The site on this deazaflavin-dependent nitroreductase from Chloroflexota poses a problem of mixed chemistry. Glutamates project from a helix, a strand and a loop, interspersed with arginines, aromatic rings and small hydrophobic patches. A binder that covers them must make up for the water it strips from the charged groups while fitting the nonpolar surface between them.

Target sequence: MKDLLIKWFMSVSSLLLRLSQGRIGSKLGTQTILILHTLGRKSGQDRAIPIAYFDYEGQYLIVASNWGREKNADWYLNLKKNPHATLEIKGKRIPVIAREAQGEEYHHWWKFAIERHPPYLDYQKMTTRHIPIMLFERVS

Starting nanobody (VHH): DVQLVESGGGLVQPGGSLRLSCAASESLSSLYRVAWYRQGPGEQRELVAVITRFGFTVYADSVKGRFTISRDNAKNMVYLLMSNLRPEDTAVYYCNRRSDLPWGQGTQVTVSS

The two are predicted to dock like this:
């Protein structure tokens, strides 16, 4: 039931964001939202979802909290198979290469993320899995 | 604000090697990442390689195994070692922190056929 509501919310937010060219649905609470396009690891089809992100001095990152669930989100698994993706921000499509933050780099960005959005600490308490952080480099 | 200046371009034969330098005007260690980009004749500027201050690297598929990015914080330098050069590597090469910041003059690399 909660998963269905989240999917519905993400579908509606994605539609509003795309139709408004980023003017509606780009900010929810204290977070900013983009549309992440990945290649489905099983289907091979483009998958598009709205998701919270950070832009710190041109470094784009997404915390793969999956709302504190024990399973990683599909978009994260898609990126692990194929790191080529597109960030859609305010109607602009930005081709990117994803990588997972590791070691000292992970701790740097985790500290950054919890400082800006403290609820990530609560998500970590809700799950036993490591919460990944995905970093994105613009191709062009 | 830290300025980045490219150098080390030139003419080279196919299969040759060349090392590009990116000199930072101030402490390189304060920059999270530095990247090399290139723009060939009639082409869009594209990412070549990235290095972070934690030593992690990203390479474009077209240069993997041939190019190596490195940084020397003590000398405030980022290097791009280009090996096994091909005519397709002919471009103006730029270093920058981000692709949305102003670009420098770049350094021309020409691989003669």
């Amino acid at each position: 039931m909660k998963d269905l509501l989240i999917k519905w919310f993400m579908s509606v937010s994605s539609l509003l964001l795309r139709l408004s060219q980023g003017r509606i649905g780009s900010k929810l609470g204290t977070q900013t939202i983009l549309i992440l396009h990945t290649l489905g690891r099983k289907s091979g089809q483009d998958r598009a979802i709205p998701i919270a992100y950070f832009d710190y001095e041109g470094q784009y990152l997404i915390v793969a909290s999956n709302w504190g669930r024990e399973k990683n989100a599909d978009w994260y698994l898609n990126l692990k198979k194929n790191p080529h993706a597109t960030l859609e921000i305010k109607g602009k499509r930005i081709p990117v290469i994803a990588r997972e933050a590791q070691g000292e780099e992970y701790h740097h960005w985790w500290k950054f993320a919890i400082e800006r959005h403290p609820p990530y600490l609560d998500y970590q308490k809700m799950t036993t899995r490591h919460i990944p952080i995905m970093l994105f480099e613009r191709v062009s | 604000d830290v300025q980045l200046v490219e150098s080390g371009g030139g003419l080279v034969q196919p299969g040759g090697s060349l090392r590009l330098s990116c000199a930072a005007s101030e402490s390189l260690s304060s920059l999270y990442r530095v990247a090399w980009y290139r723009q060939g004749p009639g082409e869009q500027r594209e990412l070549v390689a990235v290095i972070t201050r934690f030593g992690f690297t990203v390479y474009a598929d077209s240069v993997k195994g041939r190019f190596t990015i490195s940084r020397d914080n003590a000398k405030n330098m980022v290097y791009l070692l280009m090996s096994n050069l091909r005519p397709e590597d002919t471009a103006v090469y730029y270093c920058n922190r981000r692709s949305d910041l102003p670009w420098g003059q770049g350094t021309q690399v020409t691989v003669s056929s």

Numbering runs sequentially along each chain and follows no antibody scheme. All structures here are computed, and each outcome reflects a predicted interface rather than a measured affinity. Every variant is built from the incumbent, the best design so far, and compared with it.

## Variant 1: Phe56→Tyr, Arg98→Tyr

Binding of the target after Phe56→Tyr and Arg98→Tyr is predicted to deteriorate. The binder's Phe56, in CDR2, lies against target Gln102 and Glu105. Tyrosine keeps the Glu105 contact and hydrogen-bonds to the Gln102 backbone. In CDR3, Tyr98 covers target Glu57 and Gly58 as arginine did. Losing a positive charge beside Glu57 may outweigh the new bond, but the edits cannot be separated. The starting design remains the incumbent.

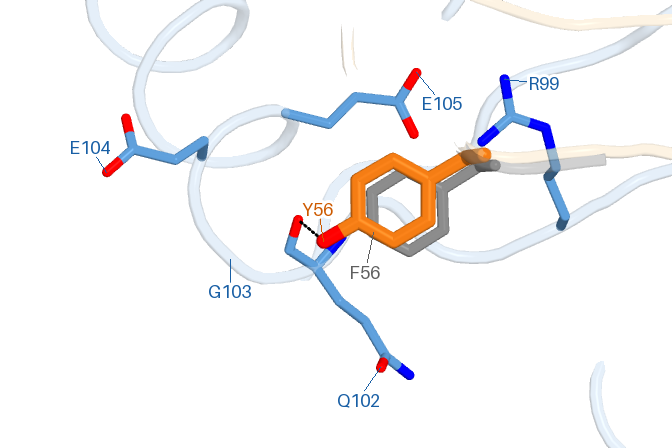
Phe56→Tyr near target Gln102 and Glu105, with the old side chain in gray, the new one in orange and target residues in blue. Dashes in these pictures mark polar contacts in a single prediction; a bond that most other predictions lack is treated as absent in the text.

## Variant 2: Tyr32→Phe, Phe56→Arg

The Tyr32→Phe, Phe56→Arg variant's engagement with the target likely fades. In the incumbent, CDR1's Tyr32 rests on target Gln59 and Trp109 and hydrogen-bonds to Glu105 and Trp109. Phenylalanine keeps the ring but lacks the hydroxyl, while Arg56 replaces a ring with a flexible cation. The model cannot place this variant reliably, so its contacts are unknown. Neither edit is kept.

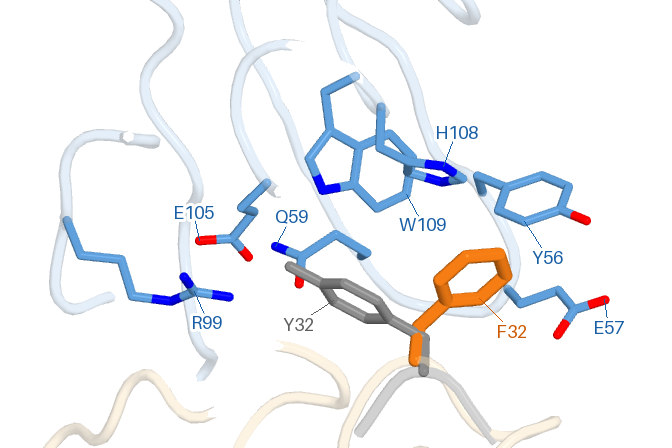
Tyr32→Phe among target Gln59, Glu105 and Trp109.

## Variant 3: Tyr32→Ala

Where Tyr32→Ala is made, the binder's predicted affinity drops sharply, and no dependable pose emerges. Alanine removes both the ring that meets target Gln59 and Trp109 and the hydroxyl available to Glu105. Because the edit stands alone, it suggests that this tyrosine is an anchor. Tyr32 stays.

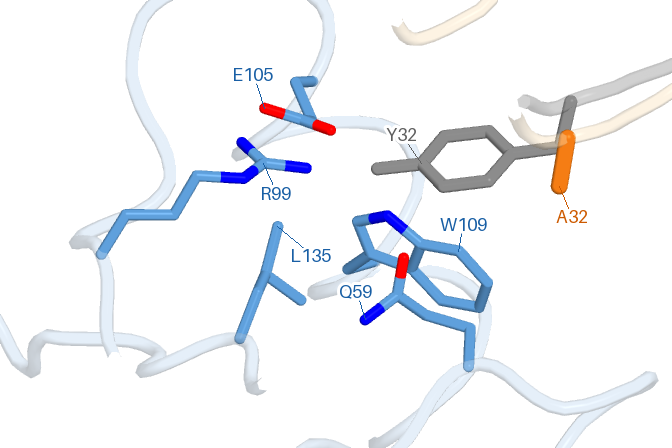
Tyr32→Ala beside target Gln59, Glu105 and Trp109.

## Variant 4: Val50→Ile, Phe56→Tyr

Modelled binding after Val50→Ile and Phe56→Tyr deteriorates. In CDR2, Ile50 touches target Glu137 as valine did, and the binder's Tyr56 again bonds to the target's Gln102 backbone. Framework Tyr37 gains a hydrogen bond to the backbone of target Arg138. However, the binder loses the bonds from Thr52 to target Glu105 and from Asp61 to target His84, along with Val58's contact with target Ile97. The added bulk may shift how the binder sits. The incumbent stands.

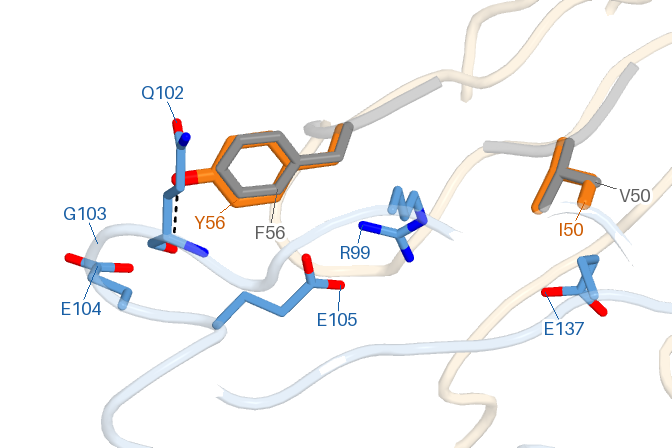
Val50→Ile and Phe56→Tyr with target Gln102, Glu105 and Glu137.

## Variant 5: Tyr32→Asn, Phe54→Met

The Tyr32→Asn, Phe54→Met variant's engagement likely fades severely, and its placement is uncertain. Asparagine can hydrogen-bond but is probably too short to reach Tyr32's partners. In CDR2, Phe54 lies on the target helix at Glu104, Glu105 and His108, and methionine offers that surface no flat ring. Either loss could matter, and both edits are dropped.

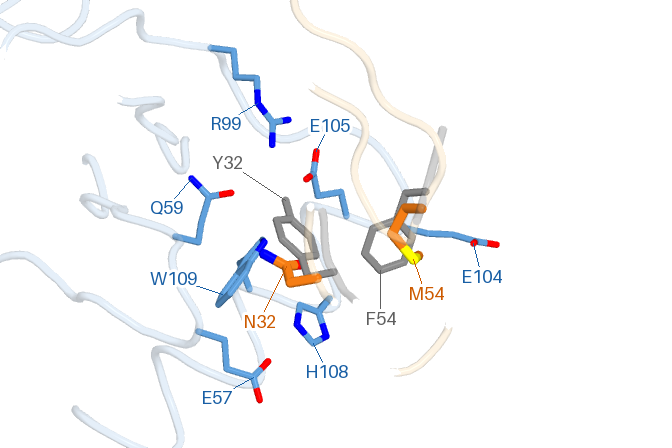
Tyr32→Asn and Phe54→Met with target Gln59, Glu104, Glu105, His108 and Trp109.

## Variant 6: Phe54→Glu, Arg98→Lys

Where Phe54→Glu and Arg98→Lys are made, computed affinity falls steeply, with no trustworthy pose. Lysine preserves the charge near target Glu57, whereas the binder's Glu54 would put a carboxylate beside target Glu104 and Glu105. Repulsion there is a plausible explanation, though it is not isolated. The incumbent is unchanged.

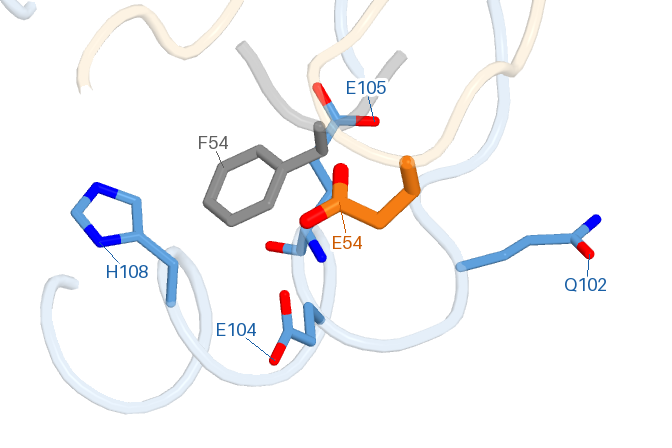
Phe54→Glu near target Glu104, Glu105 and His108.

## Variant 7: Val58→Asn, Arg98→Tyr

Binding after Val58→Asn and Arg98→Tyr is expected to deteriorate greatly, and the complex is left unresolved. CDR2's Val58 sits against target Ile97 and Arg99, where a polar amide seems a poor substitute for hydrocarbon. Tyr98 again removes the binder's charge near target Glu57. Neither edit carries forward.

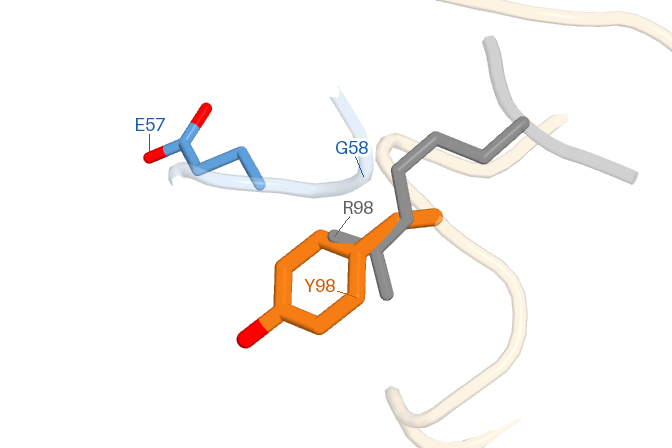
Arg98→Tyr beside target Glu57 and Gly58.

## Variant 8: Tyr32→Ile, Val50→Tyr

The Tyr32→Ile, Val50→Tyr variant's engagement likely weakens drastically. Isoleucine cannot make the side-chain hydrogen bonds of the binder's Tyr32, and Tyr50 may crowd target Glu137, which a small valine already touches. Without a credible pose, both explanations remain inferences. The variant is set aside.

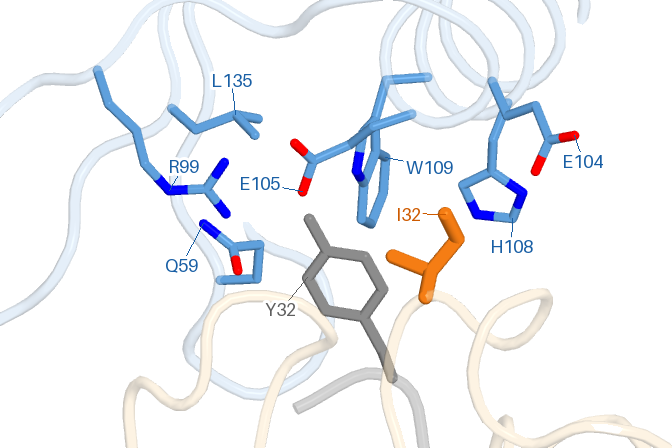
Tyr32→Ile near target Gln59, Glu105 and Trp109.

## Variant 9: Tyr32→Leu, Phe54→Tyr

Where Tyr32→Leu and Phe54→Tyr are made, predicted affinity plunges, and the binder finds no settled position. Leucine supplies hydrophobic bulk near target Trp109, but neither a ring nor a hydroxyl. That loss could suffice, so little is learned about whether the target helix tolerates a tyrosine at binder position 54. Both edits are discarded.

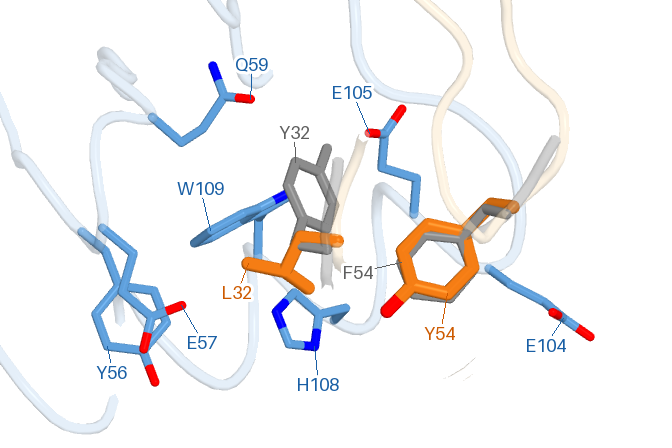
Tyr32→Leu and Phe54→Tyr with target Gln59, Glu104, Glu105, His108 and Trp109.

## Variant 10: Arg33→Glu, Phe54→Leu

Computed binding after Arg33→Glu and Phe54→Leu deteriorates heavily, leaving the pose in doubt. CDR1's Arg33 forms a salt bridge with target Glu137, and reversing its charge would turn attraction into repulsion. Leu54 also takes the binder's ring off the target helix. The incumbent holds.

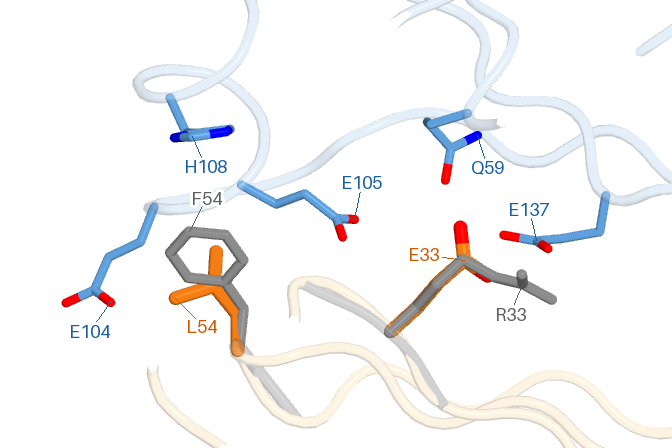
Arg33→Glu and Phe54→Leu, laid onto the earlier design's pose, with target Glu104, Glu105, His108 and Glu137.

## Variant 11: Thr52→Tyr

The Thr52→Tyr variant's engagement likely fades markedly, and no reliable complex is found. CDR2's Thr52 hydrogen-bonds to target Glu105. Tyrosine also carries a hydroxyl, but at the end of a much longer, rigid side chain that probably overshoots the partner or crowds its neighbours. Thr52 is retained.

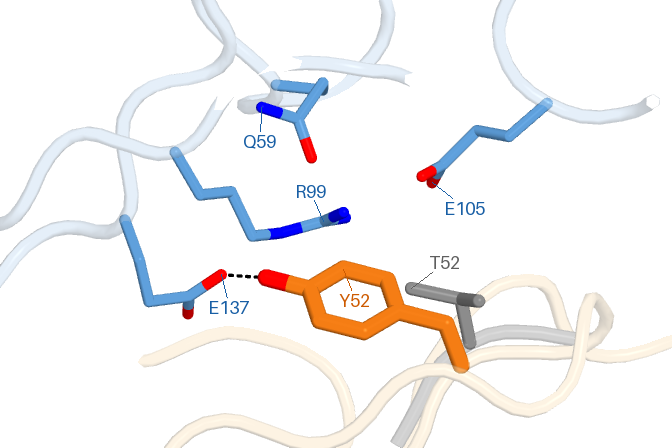
Thr52→Tyr near target Arg99, Glu105 and Glu137.

## Variant 12: Ala35→Leu, Val58→Ile

Where Ala35→Leu and Val58→Ile are made, the binder's predicted affinity climbs. CDR1's Ala35 made no steady contact, whereas leucine reaches target Glu137. Ile58 keeps valine's contacts with target Ile97 and Arg99 while adding a little hydrocarbon. Elsewhere, the binder's Arg33 and Tyr37 gain hydrogen bonds to the target backbone at Glu57 and Arg138 respectively, and framework Leu47 now touches Glu137. The pair seems to fill spare room without displacing polar partners, though neither edit can claim the gain alone. This variant becomes the incumbent.

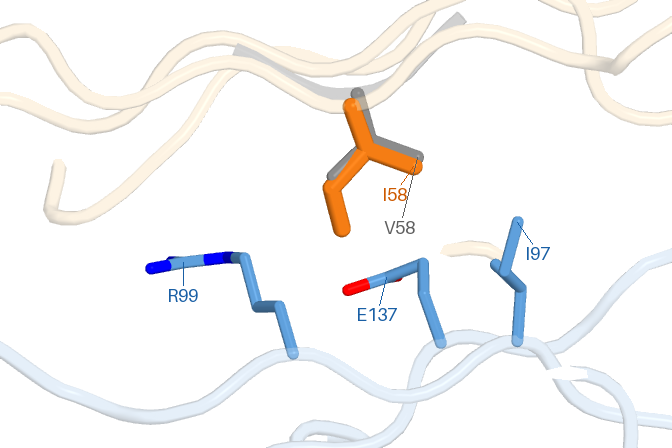
Val58→Ile with target Ile97, Arg99 and Glu137.

## Variant 13: Arg33→Met, Phe56→Leu

Binding after Arg33→Met and Phe56→Leu is predicted to deteriorate sharply, with no well-defined pose. The incumbent's Arg33 touches target Gln59, bonds to the Glu57 backbone and pairs with Glu137. Methionine has much of its length but cannot replace those polar interactions. Leu56 changes the binder's surface facing target Gln102 and Glu105, with an unknown share of the effect. Neither edit is adopted.

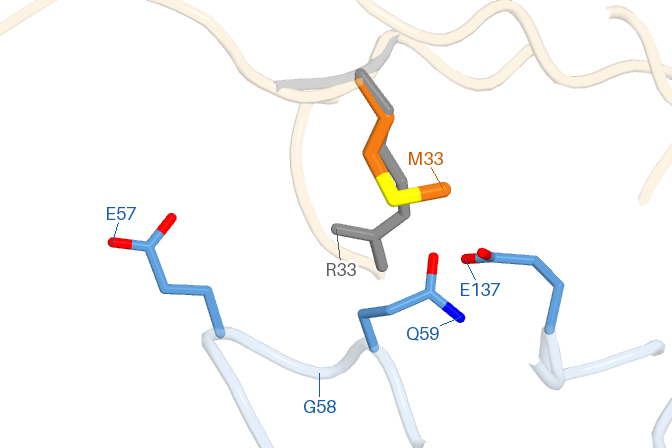
Arg33→Met, laid onto the earlier design's pose, with target Glu57, Gln59 and Glu137.

## Variant 14: Arg33→His

The Arg33→His variant's engagement likely falls away steeply, and the model cannot seat it with confidence. Histidine is shorter and mostly uncharged at neutral pH, so it probably cannot span the target's Glu57 backbone and Glu137 carboxylate. This lone edit supports a need for arginine's reach and charge. Arg33 stays.

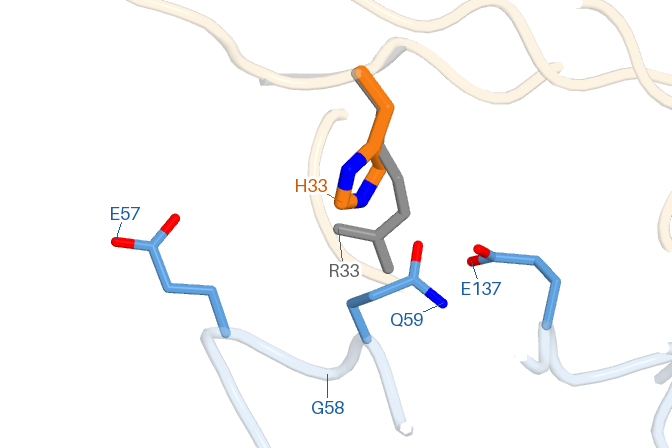
Arg33→His, laid onto the earlier design's pose, near target Glu57, Gln59 and Glu137.

## Variant 15: Phe56→Met, Tyr59→Phe

Where Phe56→Met and Tyr59→Phe are made, modelled affinity rises. The binder's Met56 keeps the contact with target Glu105 but gives up Gln102. Its Phe59, also in CDR2, only grazes target Ile97, as tyrosine did. Meanwhile, the binder's Tyr32 gains a hydrogen bond to target Gln59. The edited residues' own contacts do not explain the improvement, which may come from a small repositioning. Both edits enter the incumbent.

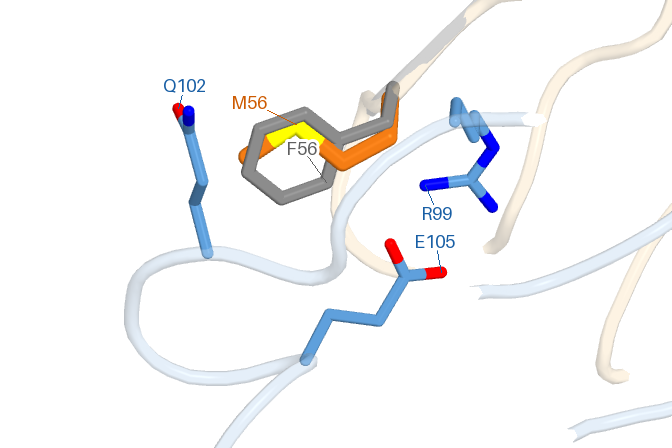
Phe56→Met beside target Arg99, Gln102 and Glu105.

## Variant 16: Met56→Gly

Binding of the target after Met56→Gly is predicted to improve. Methionine lay against target Glu105, while glycine merely brushes Glu105 and Arg99. Direct contact therefore cannot account for the gain. Removing the side chain may relieve crowding or let CDR2 turn more easily, which would fit the lack of any improvement among variants carrying Tyr, Arg or Leu here. Gly56 is kept.

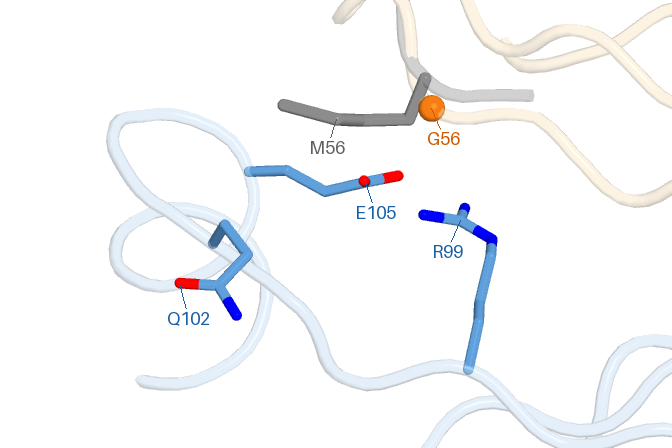
Met56→Gly near target Arg99, Gln102 and Glu105.

## What the predictions favor

The best design overall is variant 16, which carries Ala35→Leu, Phe56→Gly, Val58→Ile and Tyr59→Phe. It is predicted to bind far better than the start, through a confidently modelled interface.

Final sequence: DVQLVESGGGLVQPGGSLRLSCAASESLSSLYRVLWYRQGPGEQRELVAVITRFGGTIFADSVKGRFTISRDNAKNMVYLLMSNLRPEDTAVYYCNRRSDLPWGQGTQVTVSS

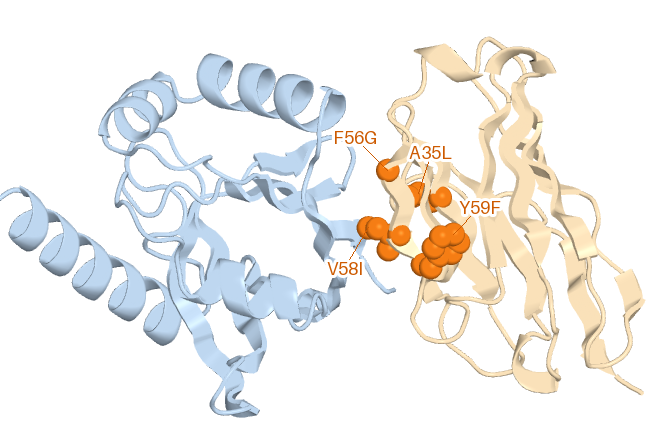
The whole final complex, with the target in pale blue, the binder in pale orange and side chains that differ from the start as orange spheres.

The predictions favor a binder that keeps Tyr32, Arg33 and Thr52, each of which suffers a large loss when replaced alone. Position 32 appears to need both ring and hydroxyl: in the final model, this tyrosine rests on target Tyr56, Gln59 and Trp109 and hydrogen-bonds to Gln59, Arg99, Glu105 and Trp109. Position 33 suits a long cation joining target Glu137 to the Glu57 backbone, and position 52 a short hydroxyl for target Glu105.

Around these, the models favor aliphatic side chains, with the binder's Leu35, Leu47 and Val50 against target Glu137 and its Ile58 on target Ile97 and Arg99. Position 56 does best with no side chain. The framework contributes hydrogen bonds from Tyr37 and Leu47 to the target backbone at Arg138 and Val139, and from Asp61 to target His84. The binder's Phe54 on the helix and Arg98 beside target Glu57 seem worth keeping, although neither was changed alone.

The predictions argue against shortening the side chains at binder positions 32 and 33 or putting a large ring at 52. With less certainty, since the evidence comes from paired edits, they also disfavor acids facing the target's glutamates, extra bulk at binder position 50 and a polar group at 58.